Scientist: The target is a pentapeptide repeat protein from Microseira wollei: MLNNADLRNAQLDGVKLVIADLSNADLTHASWRKAKLMGAILRDSNLSGADLSYADLSDADLRNAKLVGAKLVGANLSAADLSGADLSGANLEGAELSDAKL

The starting binder is a nanobody, numbered sequentially along its chain: QVQLVETGGGLVQPGGSLKLSCAASGSTSSIRMTGWYRQAPGKQRELVATMTRAGSIYSEDSVKGRFTISRDNAKNTVYLQMNSLKPEDTAVYYCNARVSGVEIYFYWGQGTQVTVSS

In silico complex, binder last:
Amino acid sequence: MLNNADLRNAQLDGVKLVIADLSNADLTHASWRKAKLMGAILRDSNLSGADLSYADLSDADLRNAKLVGAKLVGANLSAADLSGADLSGANLEGAELSDAKL
Amino acid sequence: QVQLVETGGGLVQPGGSLKLSCAASGSTSSIRMTGWYRQAPGKQRELVATMTRAGSIYSEDSVKGRFTISRDNAKNTVYLQMNSLKPEDTAVYYCNARVSGVEIYFYWGQGTQVTVSS
Repeated sequence: MLNNADLRNAQLDGVKLVIADLSNADLTHASWRKAKLMGAILRDSNLSGADLSYADLSDADLRNAKLVGAKLVGANLSAADLSGADLSGANLEGAELSDAKL
Repeated sequence: QVQLVETGGGLVQPGGSLKLSCAASGSTSSIRMTGWYRQAPGKQRELVATMTRAGSIYSEDSVKGRFTISRDNAKNTVYLQMNSLKPEDTAVYYCNARVSGVEIYFYWGQGTQVTVSS
């Protein structure tokens, strides 16, 4: 259980947190390049400034997440729920968004 | 509410194969991922393999190349084909469904025993 966790600036490249509960976590400026976050619960989390390039976030729950300035280059966001998320300034180049809710 | 029923467990010799099935019923449209966990005696339950609704697959390194997750959407059933079984694979195998929800995120099956013994 990582809900409400403080993981600011964490080095988490390639970590496997499939279906992990990260709701309400502070993940600002964390590095998640190539992470396996399929089905992760990131509702109400703060991912501002985080690097999620090439991460697998398919089917993730990102409702109301803050993704301000996040790097999502090449990320898999297929079927992710981004309802209410703040993507201001995010880099979505090459991201897969099929069936995502925005 | 989602109900999960596992079948296909049993006793097998090392090097043998089993195919586990997890049939889902109830509010199956809420399911986002279905997968398999296992728990050996005295060990914590660990993720083995899982598949998202979008078709992405994850398998733990210890089972890659030996175990294959697949599904039949018409039957709301997810399978785990287990080949080249080792005594270390002996465990109770549980099906798990991650659902879209506010308070309840997971449902579990009752488990099916897999025993790999000479």

Colleague: The structures and outcomes here all come from a prediction model, and real binding may differ.

Scientist: The binder's Arg32, in CDR1, forms a salt bridge with target Asp59, hydrogen-bonds to the Ala79 backbone and sits near the like-charged Lys101. Could arginine 32 to tyrosine boost binding?

Colleague: No, it likely reduces binding. The model finds no convincing placement for the binder, perhaps because neutral tyrosine cannot form that salt bridge. We keep the starting design.

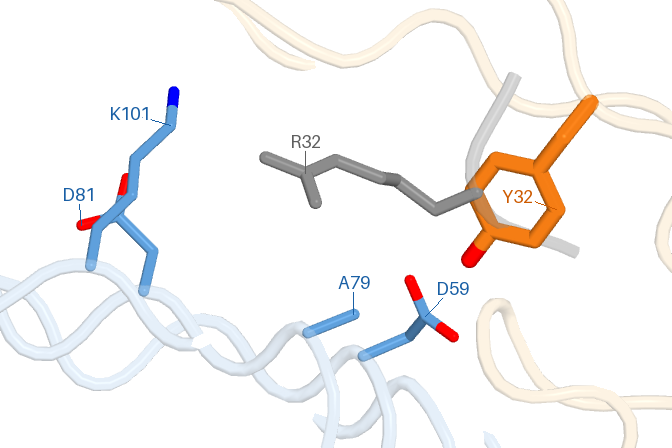
Arginine 32 to tyrosine, overlaid on the earlier pose, with the old side chain gray, the new one orange and target Asp59, Ala79 and Lys101 blue. These views use one predicted model apiece and draw its polar contacts as dashes; the discussion ignores those that don't recur across predictions.

Scientist: In CDR2, Thr50 grazes target Val18, and Tyr58 rests on target Lys16, Val18 and Met38. CDR3's Arg98 lies against target Ile19 and Gly39 and hydrogen-bonds to the Gly39 and Asp59 backbones. What happens with threonine 50 to alanine, tyrosine 58 to leucine and arginine 98 to asparagine?

Colleague: Predicted binding gets weaker, and the pose becomes uncertain. Asparagine may be too short for those backbone bonds, but any of the three could be responsible.

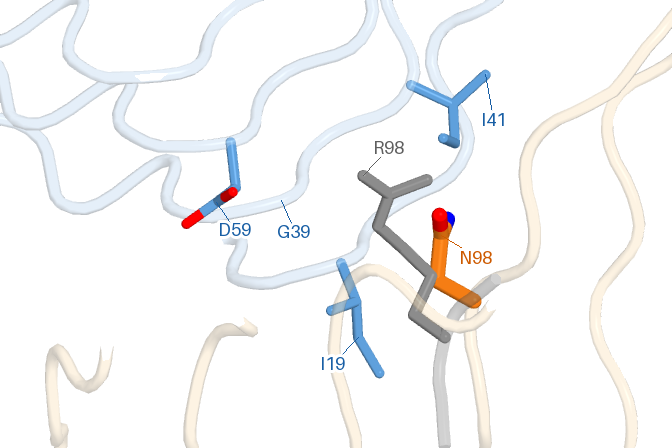
Arginine 98 to asparagine, with target Ile19, Gly39 and Asp59.

Scientist: CDR3's Tyr105 leans on target Ile41. Can I order tyrosine 105 to methionine without losing binding?

Colleague: Yes, binding is predicted to hold steady. Methionine makes no lasting contact, but the binder's Ile104 takes over on Ile41, which may compensate. With no gain, we keep tyrosine.

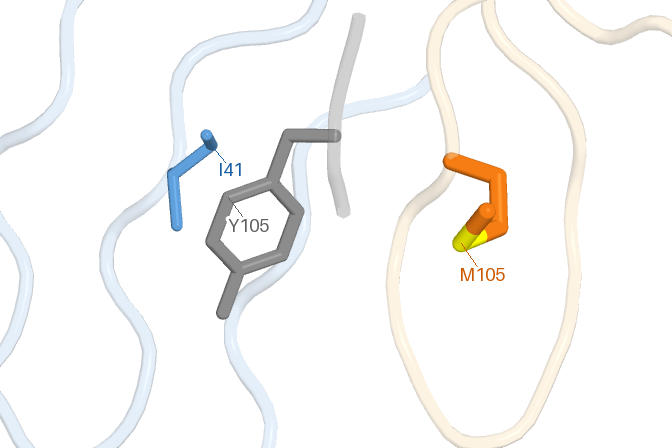
Tyrosine 105 to methionine, with target Ile41.

Scientist: Asn96, in CDR3, only brushes target Ile19. What does asparagine 96 to valine do to the strength of the complex?

Colleague: It is predicted to weaken it, leaving no reliable pose. So slight a contact doesn't explain the loss.

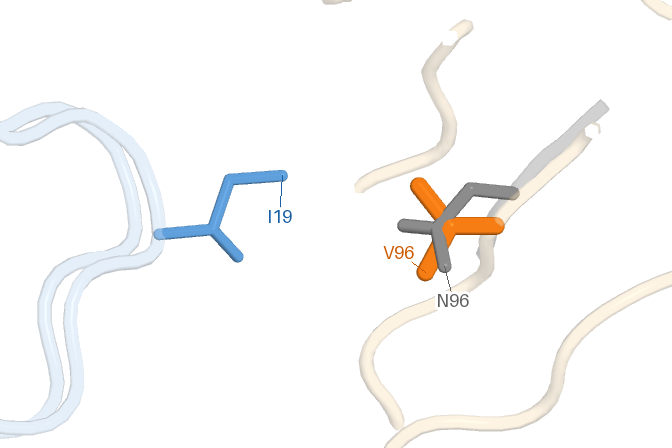
Asparagine 96 to valine, with target Ile19.

Scientist: The backbone of CDR2's Ala54 hydrogen-bonds to target Asp59. Assume alanine 54 to valine, asparagine 96 to arginine and arginine 98 to leucine, the latter two beside target Ile19. Is binding predicted to drop?

Colleague: Yes, it is, and the binder's placement is unclear. Leucine cannot make Arg98's side-chain hydrogen bonds, and an arginine at 96 apparently doesn't make up for them, though the effects can't be separated.

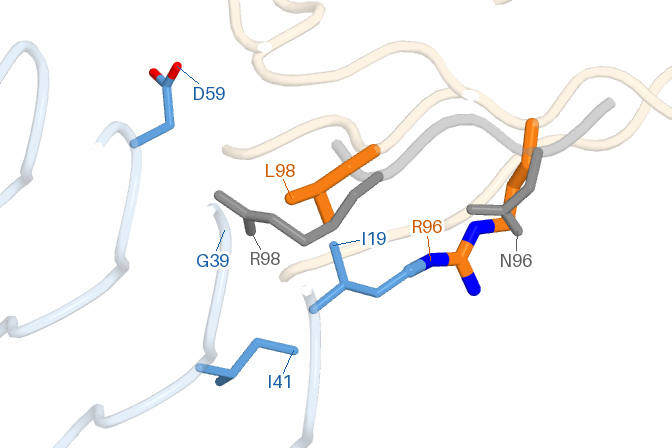
Arginine 98 to leucine and asparagine 96 to arginine, with target Ile19, Gly39 and Asp59.

Scientist: The binder's Tyr58 covers target Lys16, Val18 and Met38, while the backbone of CDR3's Gly101 hydrogen-bonds to target Arg63. Could tyrosine 58 to phenylalanine with glycine 101 to serine boost binding?

Colleague: No, binding likely stays level, so neither is kept. Phenylalanine covers the same residues, suggesting the ring matters more than the hydroxyl. Serine only skims Arg63, and the binder's Arg98 comes off target Ile19.

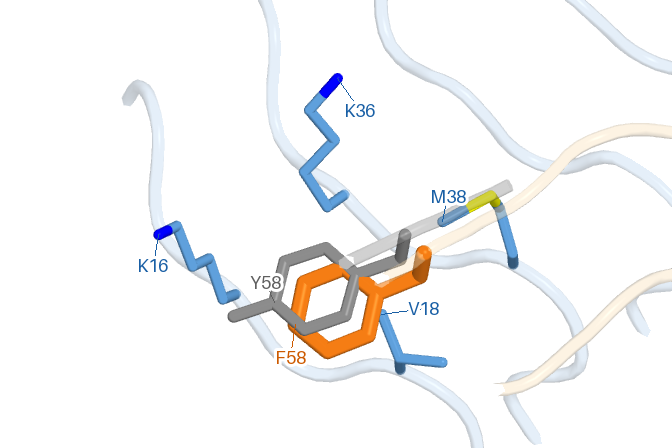
Tyrosine 58 to phenylalanine, with target Lys16, Val18 and Met38.

Scientist: CDR1's Met33 nestles against target Ile19, Met38 and Gly39, a patch the binder's Arg98 shares. What if we go with methionine 33 to glutamine and arginine 98 to tyrosine?

Colleague: Binding is expected to weaken, and no dependable pose emerges. Polar glutamine may suit that greasy patch poorly, or arginine's hydrogen bonds may be missed.

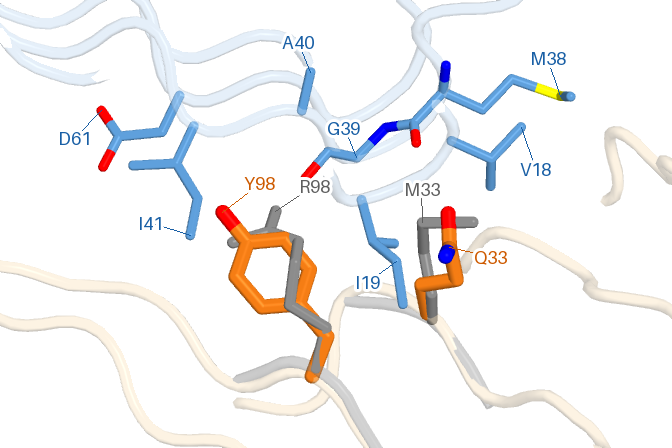
Arginine 98 to tyrosine and methionine 33 to glutamine, overlaid on the earlier pose, with target Ile19, Met38 and Gly39.

Scientist: CDR2's Arg53 hydrogen-bonds through its backbone to target Asp59. Can I safely order arginine 53 to tyrosine, along with tyrosine 58 to glutamine and arginine 98 to glycine, which sit on target Met38 and Ile19 respectively?

Colleague: No, binding likely drops, and the model cannot settle on a pose. Losing both the ring and the long side chain plausibly strips away packing, but no single replacement can be blamed.

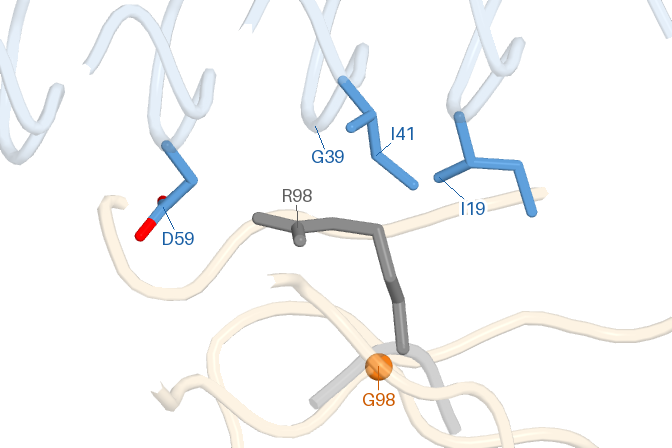
Arginine 98 to glycine, overlaid on the earlier pose, with target Ile19, Gly39 and Asp59.

Scientist: CDR2's Ser56 touches target Met38 and hydrogen-bonds to target Ser58. What does serine 56 to histidine do to the complex?

Colleague: It strengthens it in the prediction, making this the best design so far and our new base. Histidine only lightly touches target Met38, Ser58 and Ser78, and the binder's Thr52 loses its hydrogen bond to target Asp59, so the contacts don't account for the gain.

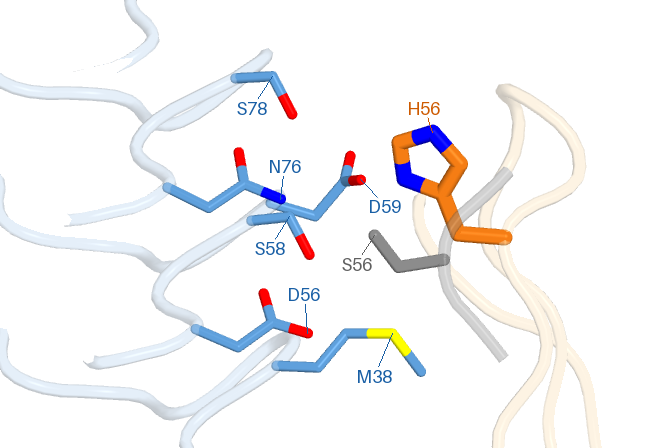
Serine 56 to histidine, with target Met38, Ser58 and Ser78.

Scientist: The binder's Thr50 now grazes target Val18 and Met38. Assume threonine 50 to proline. Is binding predicted to drop?

Colleague: Yes, sharply, with no credible pose. Proline lacks a backbone NH and may distort the strand leading into CDR2.

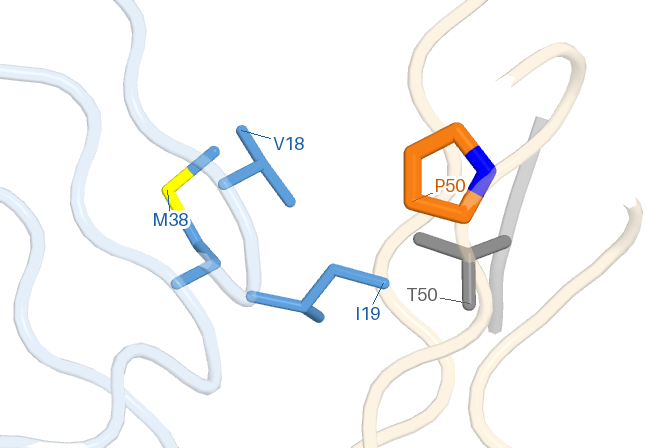
Threonine 50 to proline, with target Val18 and Met38.

Scientist: CDR2's Thr52 sits against target Met38 and Asp59, while Ala54 and CDR3's Ser100 currently have no stable contacts. Could threonine 52 to phenylalanine, alanine 54 to serine and serine 100 to leucine boost binding?

Colleague: Yes, they likely do, and all three join the best design so far. The pose shifts. Phe52 spreads over target Ile19, Met38, Gly39 and Asp59, Ser54 and His56 hydrogen-bond to Asp59, and Leu100 brushes target Arg63. The binder's Leu47 reaches Ile19, while Met33 leaves Met38 and Arg32 loses its salt bridge and backbone bond. A ring on the hydrophobic patch with hydrogen-bond donors beside the aspartate may outweigh those losses, though the credit belongs to the set.

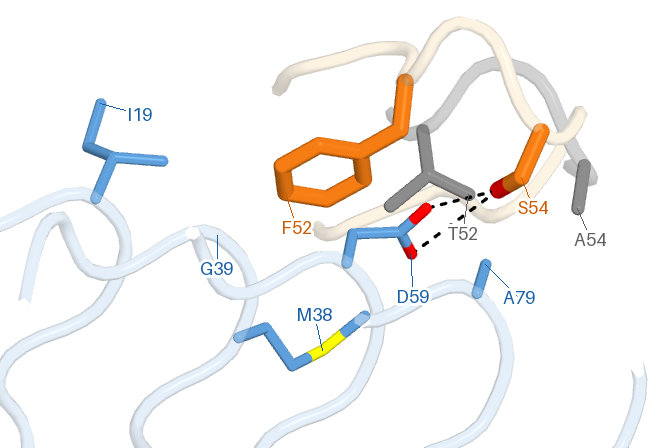
Threonine 52 to phenylalanine and alanine 54 to serine, with target Ile19, Met38, Gly39 and Asp59.

Scientist: In CDR3, Glu103 just reaches target Arg43, and Phe106 no longer has a consistent contact. What happens with glutamate 103 to arginine and phenylalanine 106 to aspartate?

Colleague: Predicted binding improves, so both enter the best design so far. Neither holds on to the target, but the binder's Ile104 gains packing on target Asp21, and Arg98 stops packing on target Ile19. The benefit may be indirect, through the loop's shape.

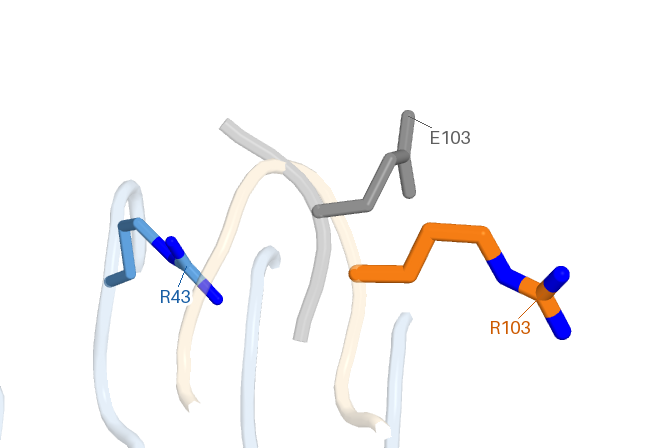
Glutamate 103 to arginine, with target Arg43.

Scientist: CDR2's Ile57 skims target Met38, and CDR3's Ile104 rests on target Asp21 and Ile41. Can I order isoleucine 57 to phenylalanine and isoleucine 104 to threonine without losing binding?

Colleague: Yes, binding should hold steady in the model, though neither is adopted. Phe57 still only skims Met38, and Thr104 keeps Ile41 but not Asp21. The binder's Gly101 loses a backbone bond to target Arg43, while Arg32 moves away from the like-charged target Arg63, perhaps offsetting that.

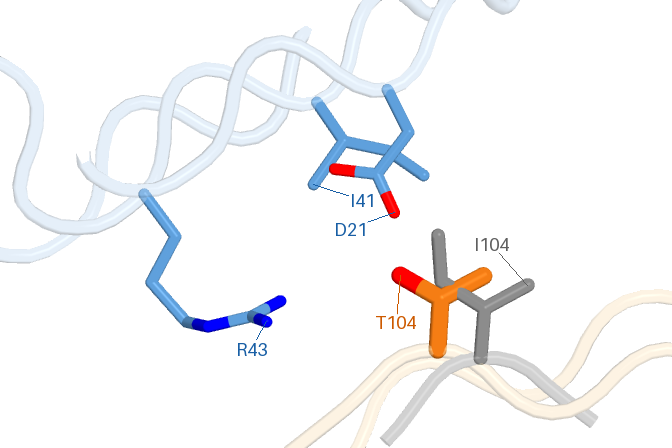
Isoleucine 104 to threonine, with target Asp21 and Ile41.

Scientist: The binder's Arg98 now hydrogen-bonds to the backbone of target Ile19. What does arginine 98 to alanine do to the complex?

Colleague: It is predicted to weaken it greatly. Alanine makes no steady contact, and the binder's Ile104 leaves target Asp21. Arg32 moves from target Arg63 to the Gly39 and Asp59 backbones, but that doesn't rescue it. This lone replacement suggests Arg98 anchors CDR3, which fits the earlier losses involving that position.

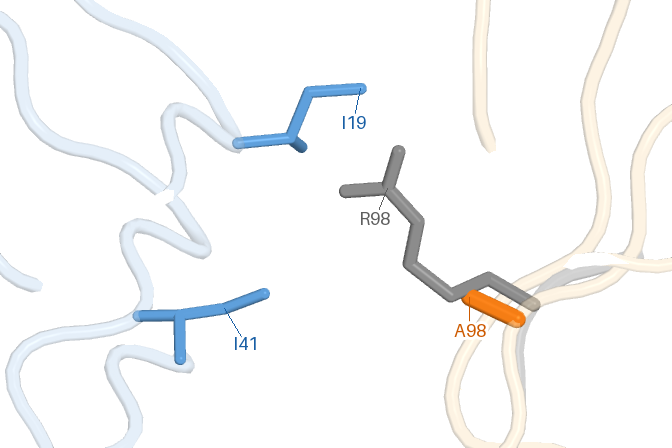
Arginine 98 to alanine, with target Ile19 and Ile41.

Scientist: The binder's Phe52 covers target Ile19, Met38, Gly39 and Asp59, and Leu100 now rests on target Ile41. Assume phenylalanine 52 to tyrosine and leucine 100 to glycine. Is binding predicted to drop?

Colleague: Yes, steeply, and no trustworthy pose remains. The hydroxyl may fit poorly in that patch, or glycine may forfeit packing and loosen CDR3.

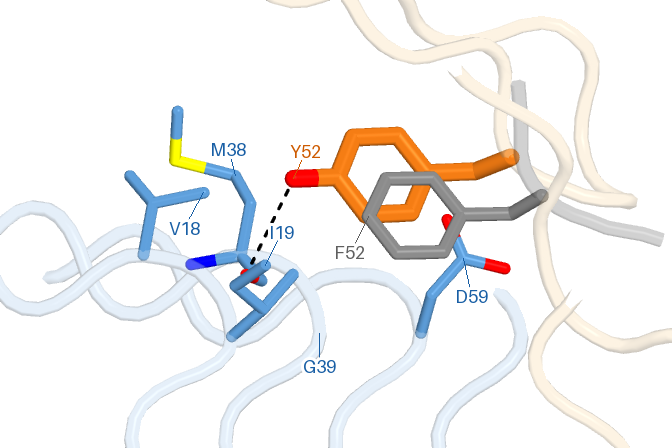
Phenylalanine 52 to tyrosine, with target Ile19, Met38, Gly39 and Asp59.

Scientist: The binder's Tyr58 now hydrogen-bonds to target Lys16 and lies on Val18 and Met38. Could tyrosine 58 to phenylalanine alone boost binding?

Colleague: No, binding likely stays level, so tyrosine remains. Phenylalanine keeps only Val18, while the binder's Arg32 trades its closeness to target Arg63 for a bond to the Asp59 backbone. Again the hydroxyl seems dispensable.

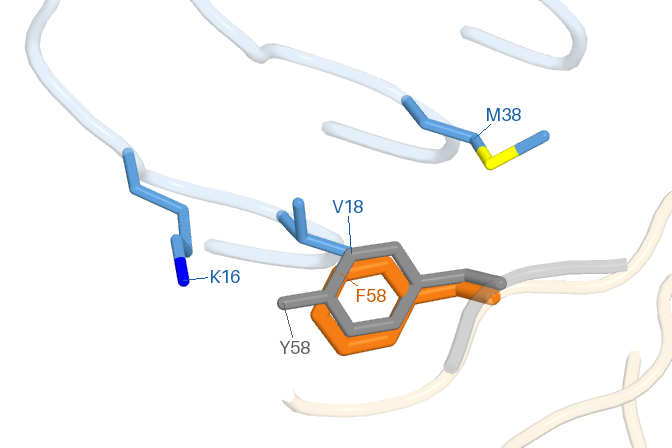
Tyrosine 58 to phenylalanine, with target Lys16, Val18 and Met38.

Scientist: Which design comes out best overall?

Colleague: The one from round twelve, with Phe52, Ser54, His56, Leu100, Arg103 and Asp106. It is predicted to bind far better than the start, with a confidently modelled interface: QVQLVETGGGLVQPGGSLKLSCAASGSTSSIRMTGWYRQAPGKQRELVATMFRSGHIYSEDSVKGRFTISRDNAKNTVYLQMNSLKPEDTAVYYCNARVLGVRIYDYWGQGTQVTVSS

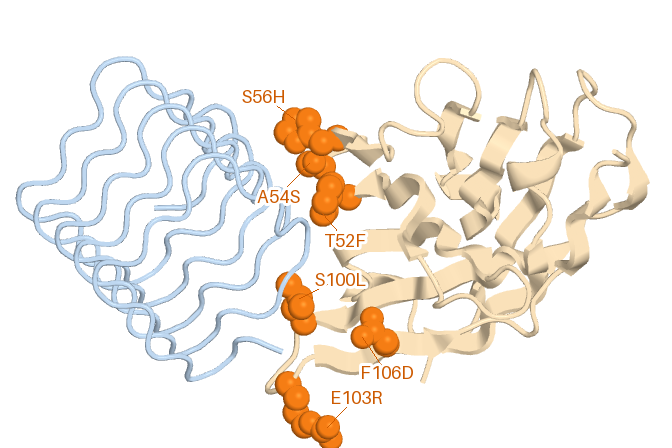
The final complex, with the target pale blue, the binder pale orange and side chains that differ from the start as orange spheres.

Scientist: So what does this target want from a binder?

Colleague: The predictions favor hydrophobic cover for the target's loop residues Val18, Ile19 and Met38, supplied by the binder's Phe52, Met33, Leu47 and an aromatic ring at 58. They favor hydrogen-bond donors at binder positions 54 and 56 facing target Asp59, and framework Glu60 pairs with target Lys16. In CDR3, they favor arginine at 98 to reach the target's backbone, with Leu100 and Ile104 against target Ile41, although threonine seems tolerable at 104.

They argue most clearly against alanine at 98, proline at 50, and tyrosine at 52 combined with glycine at 100. Tyrosine at 32 and valine at 96 also fare worse in the starting design.